# Mutations in an antibody Fv modelled against a Flavobacteriaceae lipocalin-like protein

Target, a lipocalin-like domain-containing protein from Flavobacteriaceae: MKNIFLLFFTFLVFFSGFSQKASTEFPESAIGIYKGILLIDSPKGKQEIPMEFHLKKTDSVHKFNYVLMYNNNPRNYTLIIKDREKGIYEIDENNGIILPSRFANNTLYSFFEVQGNFLSSRFSFSENELDFEILFSATKNKTTTGGTSKEIPEVFGFPISVVQKAILIKEKN

Starting antibody Fv: VH: EVKLVESGGGLVKPGGSLKLSCTASGIKLNTYSSSWVRQIPEKRLEWVASISRDGDTNYPDSVKGRFTISRDNVRNILYLQMSSLRSEDTALYYCARSLMLDYWGQGTLVTVSS VL: DIVMTQAAFSNPVTLGTSASISCRSTKSLLDDDGYIFLYWYLQKPGQSPQLLIYQILPFLSGVPDRFSSSGSGTDFTLRISRVEAEDVGVYYCAQSLNYRPTFGGGTKLEIK

Predicted structure:
Amino acid sequence: MKNIFLLFFTFLVFFSGFSQKASTEFPESAIGIYKGILLIDSPKGKQEIPMEFHLKKTDSVHKFNYVLMYNNNPRNYTLIIKDREKGIYEIDENNGIILPSRFANNTLYSFFEVQGNFLSSRFSFSENELDFEILFSATKNKTTTGGTSKEIPEVFGFPISVVQKAILIKEKN
Amino acid sequence: EVKLVESGGGLVKPGGSLKLSCTASGIKLNTYSSSWVRQIPEKRLEWVASISRDGDTNYPDSVKGRFTISRDNVRNILYLQMSSLRSEDTALYYCARSLMLDYWGQGTLVTVSS
Amino acid sequence: DIVMTQAAFSNPVTLGTSASISCRSTKSLLDDDGYIFLYWYLQKPGQSPQLLIYQILPFLSGVPDRFSSSGSGTDFTLRISRVEAEDVGVYYCAQSLNYRPTFGGGTKLEIK
């Protein structure tokens, strides 16, 4: 919104002579600072953490600064466009870890496994907010059911142990 | 900036009552859990009351039945109503935000003495 | 309730050296999935306690530069890699299982 607002005020200098509403695509449409409270539900109790999400342009048109703040402790990542039309992205943790991500229906999805935990991440964007969710499953608790006949396939289940949710409100310029 | 300011402490006789207030600015109290924590001077910290975002309250056995935490969401004030006060309730009383206790006020001193 | 135990003193330290502060709980704060509801607070002279470190879930913790927190089950250690004058104060460990926080007695860190 800051950058879009600034571009809007300078638009009269740079663009010749027509008016048409332009759609803004992800990730550009989601640029901004979002603030709220992360709520954590786990078997051992609940927690409340101040949370922010910052998305900002870089000098590369394909890369964005992607910052998760937890109680003033930042996680500084990079969002990378791999194929915008197919919704293919990566989240680079800038430490050798790269998380494959899919954008569809205004939502950035990731699945990944680390140190015995399978995680599902969703970042759902709307005009003025971000609906954030992470689900945890400890892979040692995987279940196996089915496989009782030729017609009943074997199924692995992943019990969810932790639910993290936040509604983050986008700051205005 | 988040700021919590306690008031209402003072000298009270055993068996007496006192109501503490915590005025919050920079945050709405109903967006987080809130707690009262007391500190005997230069000694341990002790949690004495909490109220959740949804209004559920909780107390340790040492004060249960004698202390009541409440929250006024319009005025943005947290209260601790203390009754049947004992000498061991003498302490500096802090209000604190969230289940992590990530912001603390400066405290208000309660002295219970005959 | 879960009792948190700390030694009352650490030895006075020289600026720029490391320090360690230990904490023990009477009950495990950790299950098989690595859940810990452990906190460290610093109370500087004349000030209110302040949240310094939280460890809540696998991969969800807040630790300032120069500090680390380690341990499992019932034994926990706070380490300071390069002690500065502003680190002086009393360090409290705490747990918050079942919405019933309890605090250690505090460990005083002093500079030589």

The site centered on a target strand running from Lys46 to Pro50, the loop before it (Ser42 to Gly45), and the strand from Ile37 to Ile40. In the starting design, VH lay mainly against Gln47, Glu48 and their neighbors. VL covered the loop and also reached Tyr70, Arg75, Val114, Val162 and the helical residue Lys140.

All structures were predicted, and every effect on binding described here came from a calculation, not an experiment. Antibody residues carry a VH or VL label and are numbered sequentially along each chain; unlabelled residues belong to the target. Each candidate was made from the best design so far and compared with it.

## 1. VH Ser33Asn/VL Ile56Val

VH Ser33Asn/VL Ile56Val greatly reduced predicted binding. VH Ser33, in CDR-H1, had hydrogen-bonded to Glu48 through both its backbone and its side chain, while VL Ile56, in CDR-L2, had rested against Gln47 and Ile49. The candidate could not be placed reliably on the target, so its contacts were unknown. The longer asparagine may have fitted poorly beside Glu48, but the two effects could not be separated. The starting design was kept.

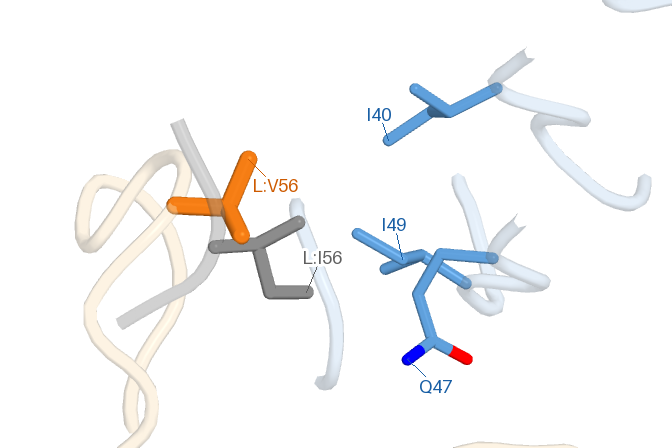
VL Ile56Val laid onto the earlier design's pose near Ile40, Gln47 and Ile49, with the old side chain in gray, the new one in orange and target residues in blue. These views use one predicted model apiece and draw its polar contacts as dashes; the text goes by what most predictions agree on, which may be fewer bonds.

## 2. VL Leu57Trp/VL Leu97Trp

With VL Leu57Trp/VL Leu97Trp, predicted binding was essentially unchanged. VL Leu57 had made hydrophobic contact with Ile40 and Val162, whereas the tryptophan only grazed Asn117. In CDR-L3, VL Trp97 lay against Lys44 as the leucine had. VL Phe59 gained contact with Phe136 but lost its backbone hydrogen bond to Arg75. The larger rings seemed to be accommodated without adding useful packing, and neither was retained.

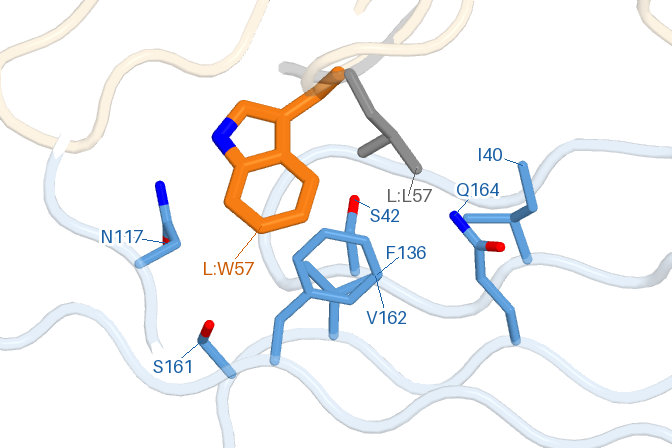
VL Leu57Trp, with target residues including Ile40, Asn117, Phe136 and Val162.

## 3. VL Leu57Tyr

VL Leu57Tyr on its own was computed to be roughly neutral. The tyrosine gave up the leucine's contacts with Ile40 and Val162 and made only glancing contact with Gln115, while VL Phe59 again picked up Phe136. Either that gain offset the loss, or this position contributed little. The starting design remained the best so far.

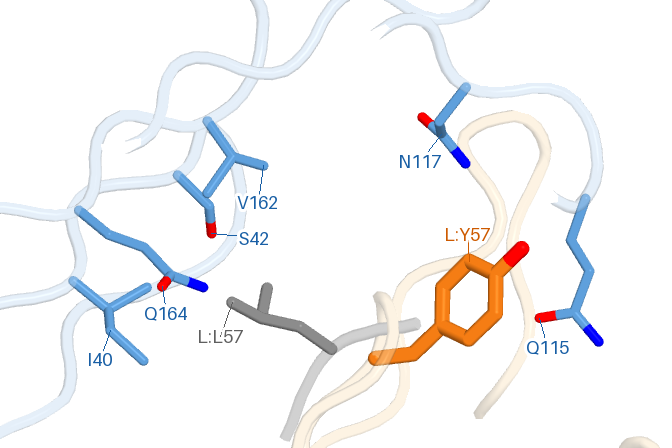
VL Leu57Tyr, with target residues including Ile40, Gln115 and Val162.

## 4. VL Asp32Asn/VL Asp33Thr

Predicted affinity decreased with VL Asp32Asn/VL Asp33Thr. Both CDR-L1 aspartates had been near Lys140: VL Asp33 formed a salt bridge with it, and VL Asp32 brushed against it. No dependable model of the new complex emerged. Removing both negative charges beside a lysine plausibly weakened the electrostatic attraction, although neither mutation was tested alone. Both were discarded.

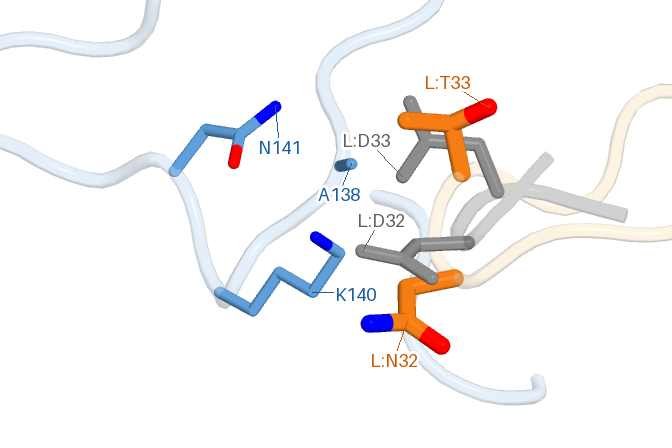
VL Asp32Asn/VL Asp33Thr, with Ala138, Lys140 and Asn141 of the target.

## 5. VH Met100Thr/VL Ile56Val

VH Met100Thr/VL Ile56Val was computed to be highly unfavorable. VH Met100, in CDR-H3, had packed against Ile49 and Asn71 and made a backbone hydrogen bond to Gln47. VL Ile56 had also contacted Ile49, so the candidate shortened two side chains around the same hydrophobic residue. Threonine lacks the reach and flexibility of methionine, which may have left Ile49 poorly covered, but the binding mode was too uncertain to show this. The pair was not kept.

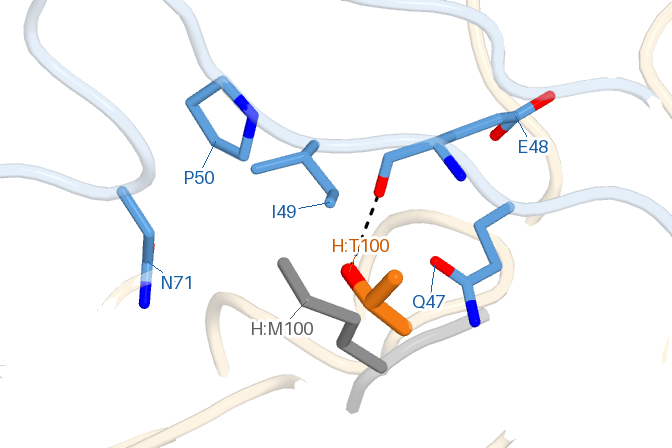
VH Met100Thr, with target residues including Gln47, Ile49 and Asn71.

## 6. VL Tyr99Asn

VL Tyr99Asn improved predicted binding. The CDR-L3 tyrosine had leaned on Lys46, and the asparagine instead formed a hydrogen bond to that residue's backbone. A short amide can pair with exposed main-chain groups on a strand, and this directional interaction was probably worth more than a ring lying against a flexible lysine. As the only mutation, it accounted for the gain, and the candidate became the best design so far.

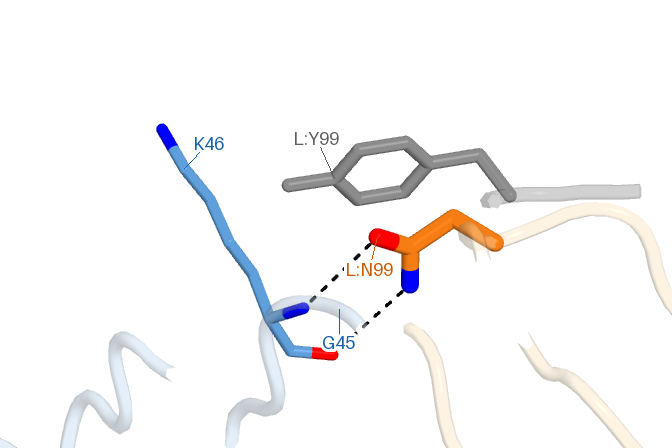
VL Tyr99Asn, with Gly45 and Lys46 of the target.

## 7. VH Arg97Ile/VL Tyr39Ser

A large decrease in predicted affinity followed VH Arg97Ile/VL Tyr39Ser. VH Arg97 had been only marginally in contact with Pro50, whereas VL Tyr39 had hydrogen-bonded to Gln47. The new complex could not be modelled with confidence. Serine retains a hydroxyl but is probably too short to bridge the same distance. Replacing the arginine at the base of CDR-H3 could also have altered the shape of that loop. Neither mutation was carried forward.

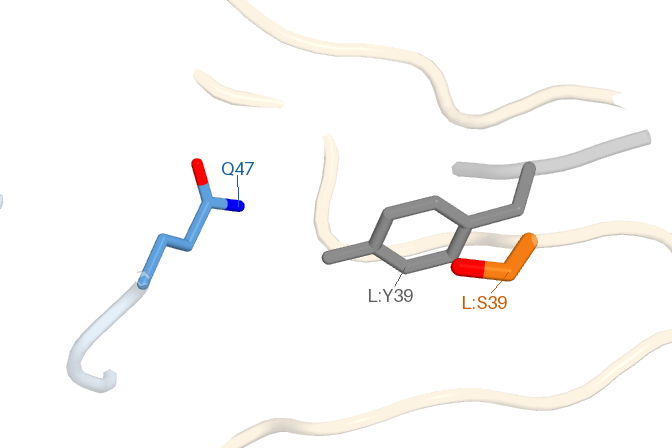
VL Tyr39Ser, with Gln47 of the target.

## 8. VL Ile56Pro/VL Phe59Glu

VL Ile56Pro/VL Phe59Glu sharply reduced predicted binding. VL Ile56 had contacted Gln47 and Ile49. VL Phe59 had covered Val114, Gln115 and Phe136, with its backbone hydrogen-bonded to Arg75. The candidate had no well-defined position on the target. A carboxylate would be a poor match for that largely nonpolar patch, and proline could have distorted CDR-L2, so either may have been responsible. Both were dropped.

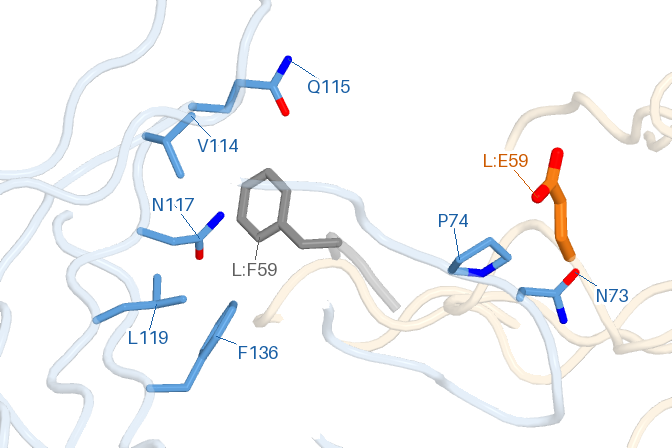
VL Phe59Glu laid onto the earlier design's pose, with target residues including Val114, Gln115 and Phe136.

## 9. VL Ile56Val/VL Leu97Asn

Predicted affinity increased with VL Ile56Val/VL Leu97Asn. VL Val56 kept the contact with Gln47 but no longer reached Ile49, and VL Asn97 lay against Lys44 as the leucine had. Elsewhere, the VL Leu29 backbone gained a hydrogen bond to Lys44, VL Phe37 met Lys46, and VL Phe59 met Asn117, while VL Tyr35 lost contact with Lys44.

The benefit may have come from a closer fit around the Lys44 loop, though it could not be assigned to either mutation. Because valine was accommodated here, the losses in candidates 1 and 5 more likely arose from their VH mutations. Both changes joined VL Tyr99Asn in the best design so far.

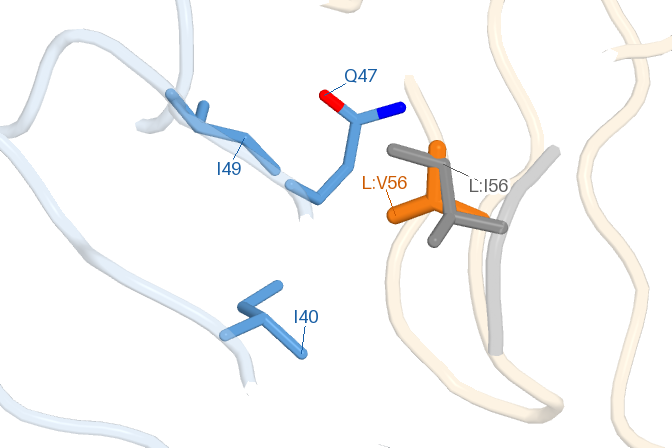
VL Ile56Val, with Ile40, Gln47 and Ile49 of the target.

## 10. VH Asp102Leu/VL Asp33Glu

The combination VH Asp102Leu/VL Asp33Glu was computed to be favorable. VH Asp102 had scarcely reached Pro50 and Asn71, whereas the leucine packed against Pro50, a nonpolar ring suited to an aliphatic partner. VL Glu33 kept the aspartate's contact with Ala138 but exchanged the Lys140 salt bridge for a hydrogen bond to Asn141.

CDR-H3 also gained hydrogen bonds, from VH Ser98 to the Glu48 backbone and from the VH Leu99 backbone to Gln47. Closer pairing with this strand may have contributed, and the salt bridge appeared to be replaceable in this setting. Both mutations were carried forward, with their separate contributions unresolved.

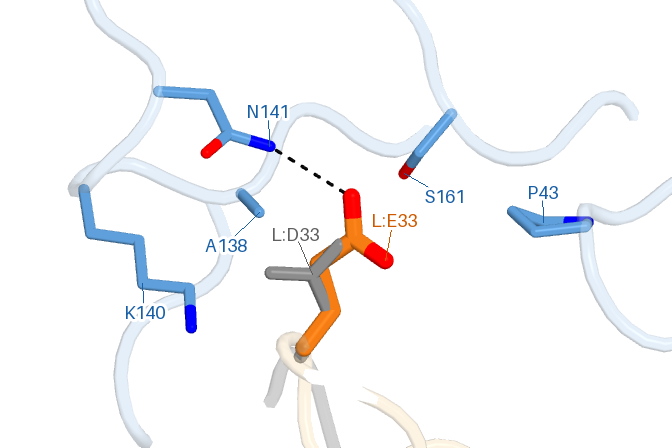
VL Asp33Glu, with target residues including Ala138, Lys140 and Asn141.

## 11. VL Asp32Leu/VL Val56Ala

Predicted binding was much reduced by VL Asp32Leu/VL Val56Ala. VL Leu32 preserved the backbone hydrogen bond that the aspartate had by then formed with Lys140, but VL Ala56 hardly reached Gln47, against which the valine had packed. Hydrogen bonds from the VH Leu99 backbone to Gln47 and from VL Tyr54 to Asn73 disappeared, as did the contact of VL Phe37 with Lys46.

VH Leu102 gained contact with Asn71, and VL Leu57 with Gln164, evidently without compensating. Alanine may have been too small to support the packing around Gln47, and the loss of negative charge near Lys140 may also have mattered. The previous design was retained.

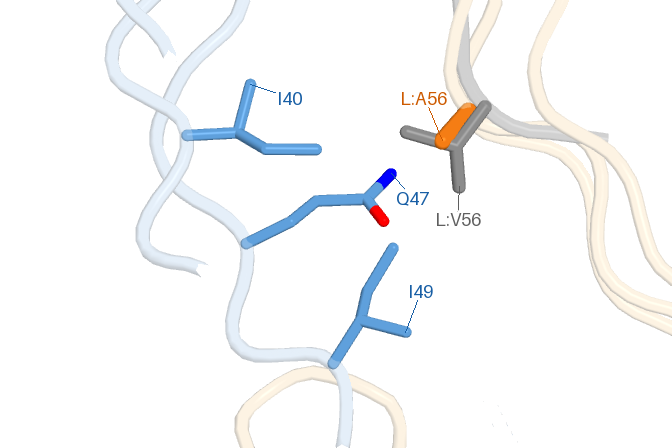
VL Val56Ala, with Ile40, Gln47 and Ile49 of the target.

## 12. VH Thr31Ile/VH Met100Asn

For VH Thr31Ile/VH Met100Asn, predicted affinity decreased markedly. VH Thr31 had contacted Ile37, and VH Met100 had lain across Ile49 and Asn71. No reliable arrangement of the complex was obtained. As in candidate 5, a shorter polar residue had replaced the methionine, which suggested a need for a long nonpolar side chain at Ile49. An effect of VH Ile31 could not be excluded, and neither mutation was kept.

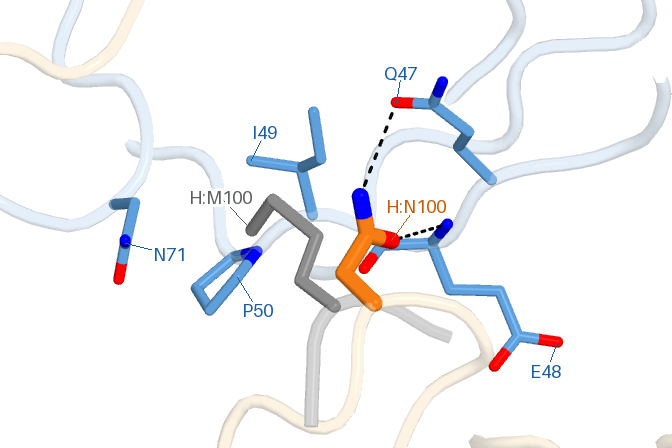
VH Met100Asn, with target residues including Gln47, Ile49 and Asn71.

## 13. VL Tyr35Arg/VL Tyr54Thr

VL Tyr35Arg/VL Tyr54Thr was computed to be strongly unfavorable. VL Tyr35 had nestled among Pro43, Lys44, Ser161 and Val162, with hydrogen bonds to Asn117 and Ser161. The framework residue VL Tyr54 had contacted Asn71 and hydrogen-bonded to Asn73 and the Tyr70 backbone. The candidate's placement was uncertain. Each tyrosine had combined a flat packing surface with polar bonding, which a flexible, positive arginine or a short threonine would be unlikely to reproduce. The pair was rejected.

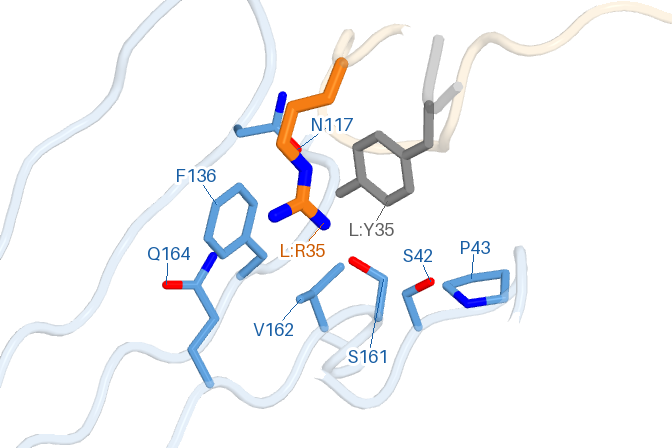
VL Tyr35Arg laid onto the earlier design's pose, with target residues including Pro43, Asn117, Ser161 and Val162.

## 14. VH Ser33Trp

VH Ser33Trp alone caused a large drop in predicted binding. The serine's backbone and side-chain hydrogen bonds to Glu48 had persisted from the start, and the tryptophan variant gave no trustworthy model of the complex. The indole removed the hydroxyl and probably crowded Glu48. Together with candidate 1, this pointed to a position suited to a small hydrogen-bond donor, and the serine was kept.

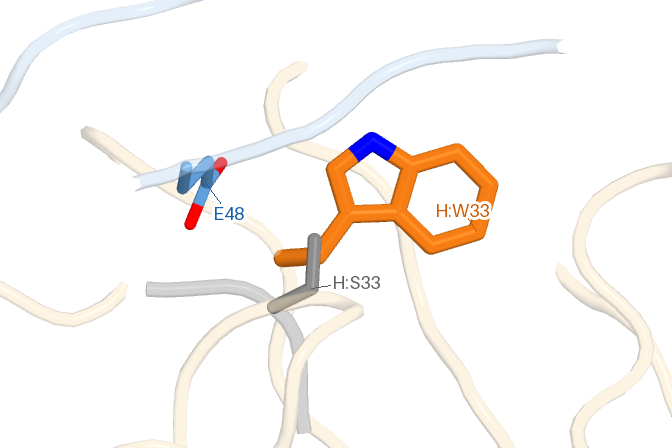
VH Ser33Trp, with Glu48 of the target.

## Final design

The best design overall was candidate 10, carrying VH Asp102Leu and VL Asp33Glu/Ile56Val/Leu97Asn/Tyr99Asn. Its predicted binding was greatly improved over the starting design, although the modelled interface was only moderately confident. In this model, VL Asn97 hydrogen-bonded to Lys44, and VL Asn98 paired with the same residue backbone to backbone.

Final sequence: VH: EVKLVESGGGLVKPGGSLKLSCTASGIKLNTYSSSWVRQIPEKRLEWVASISRDGDTNYPDSVKGRFTISRDNVRNILYLQMSSLRSEDTALYYCARSLMLLYWGQGTLVTVSS VL: DIVMTQAAFSNPVTLGTSASISCRSTKSLLDDEGYIFLYWYLQKPGQSPQLLIYQVLPFLSGVPDRFSSSGSGTDFTLRISRVEAEDVGVYYCAQSNNNRPTFGGGTKLEIK

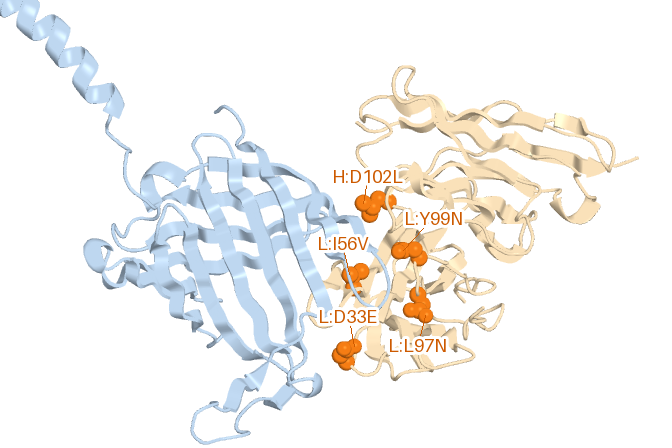
The final complex, with the target in pale blue, the antibody in pale orange and side chains that differ from the start as orange spheres.

## What the predictions favored

The predictions favored a binder that followed the target from Lys44 to Pro50, pairing with its polar groups and covering its nonpolar side chains. The clearest preferences, each supported by a single mutation, were a small hydroxyl at VH 33 for Glu48 and a short amide at VL 99 for the Lys46 backbone. Paired mutations suggested methionine at VH 100 over Ile49, leucine at VH 102 against Pro50, and asparagine at VL 97 beside Lys44. They also supported a medium-sized aliphatic residue at VL 56 and tyrosine at VL 39, both facing Gln47.

Around this core, the favored designs kept tyrosines at VL 35 and VL 54 for combined packing and hydrogen bonding, and phenylalanine at VL 59 over Val114 and Phe136. They also kept acidic residues at VL 32 and VL 33 near Lys140 and Asn141. Larger aromatic residues at VL 57 brought no computed benefit.

The predictions argued most directly against bulk at VH 33. Subject to the uncertainty of paired changes, they also disfavored short polar residues at VH 100, alanine or proline at VL 56, a charge at VL 59, removal of the acidic CDR-L1 side chains, and loss of the tyrosines at VL 35, 39 and 54.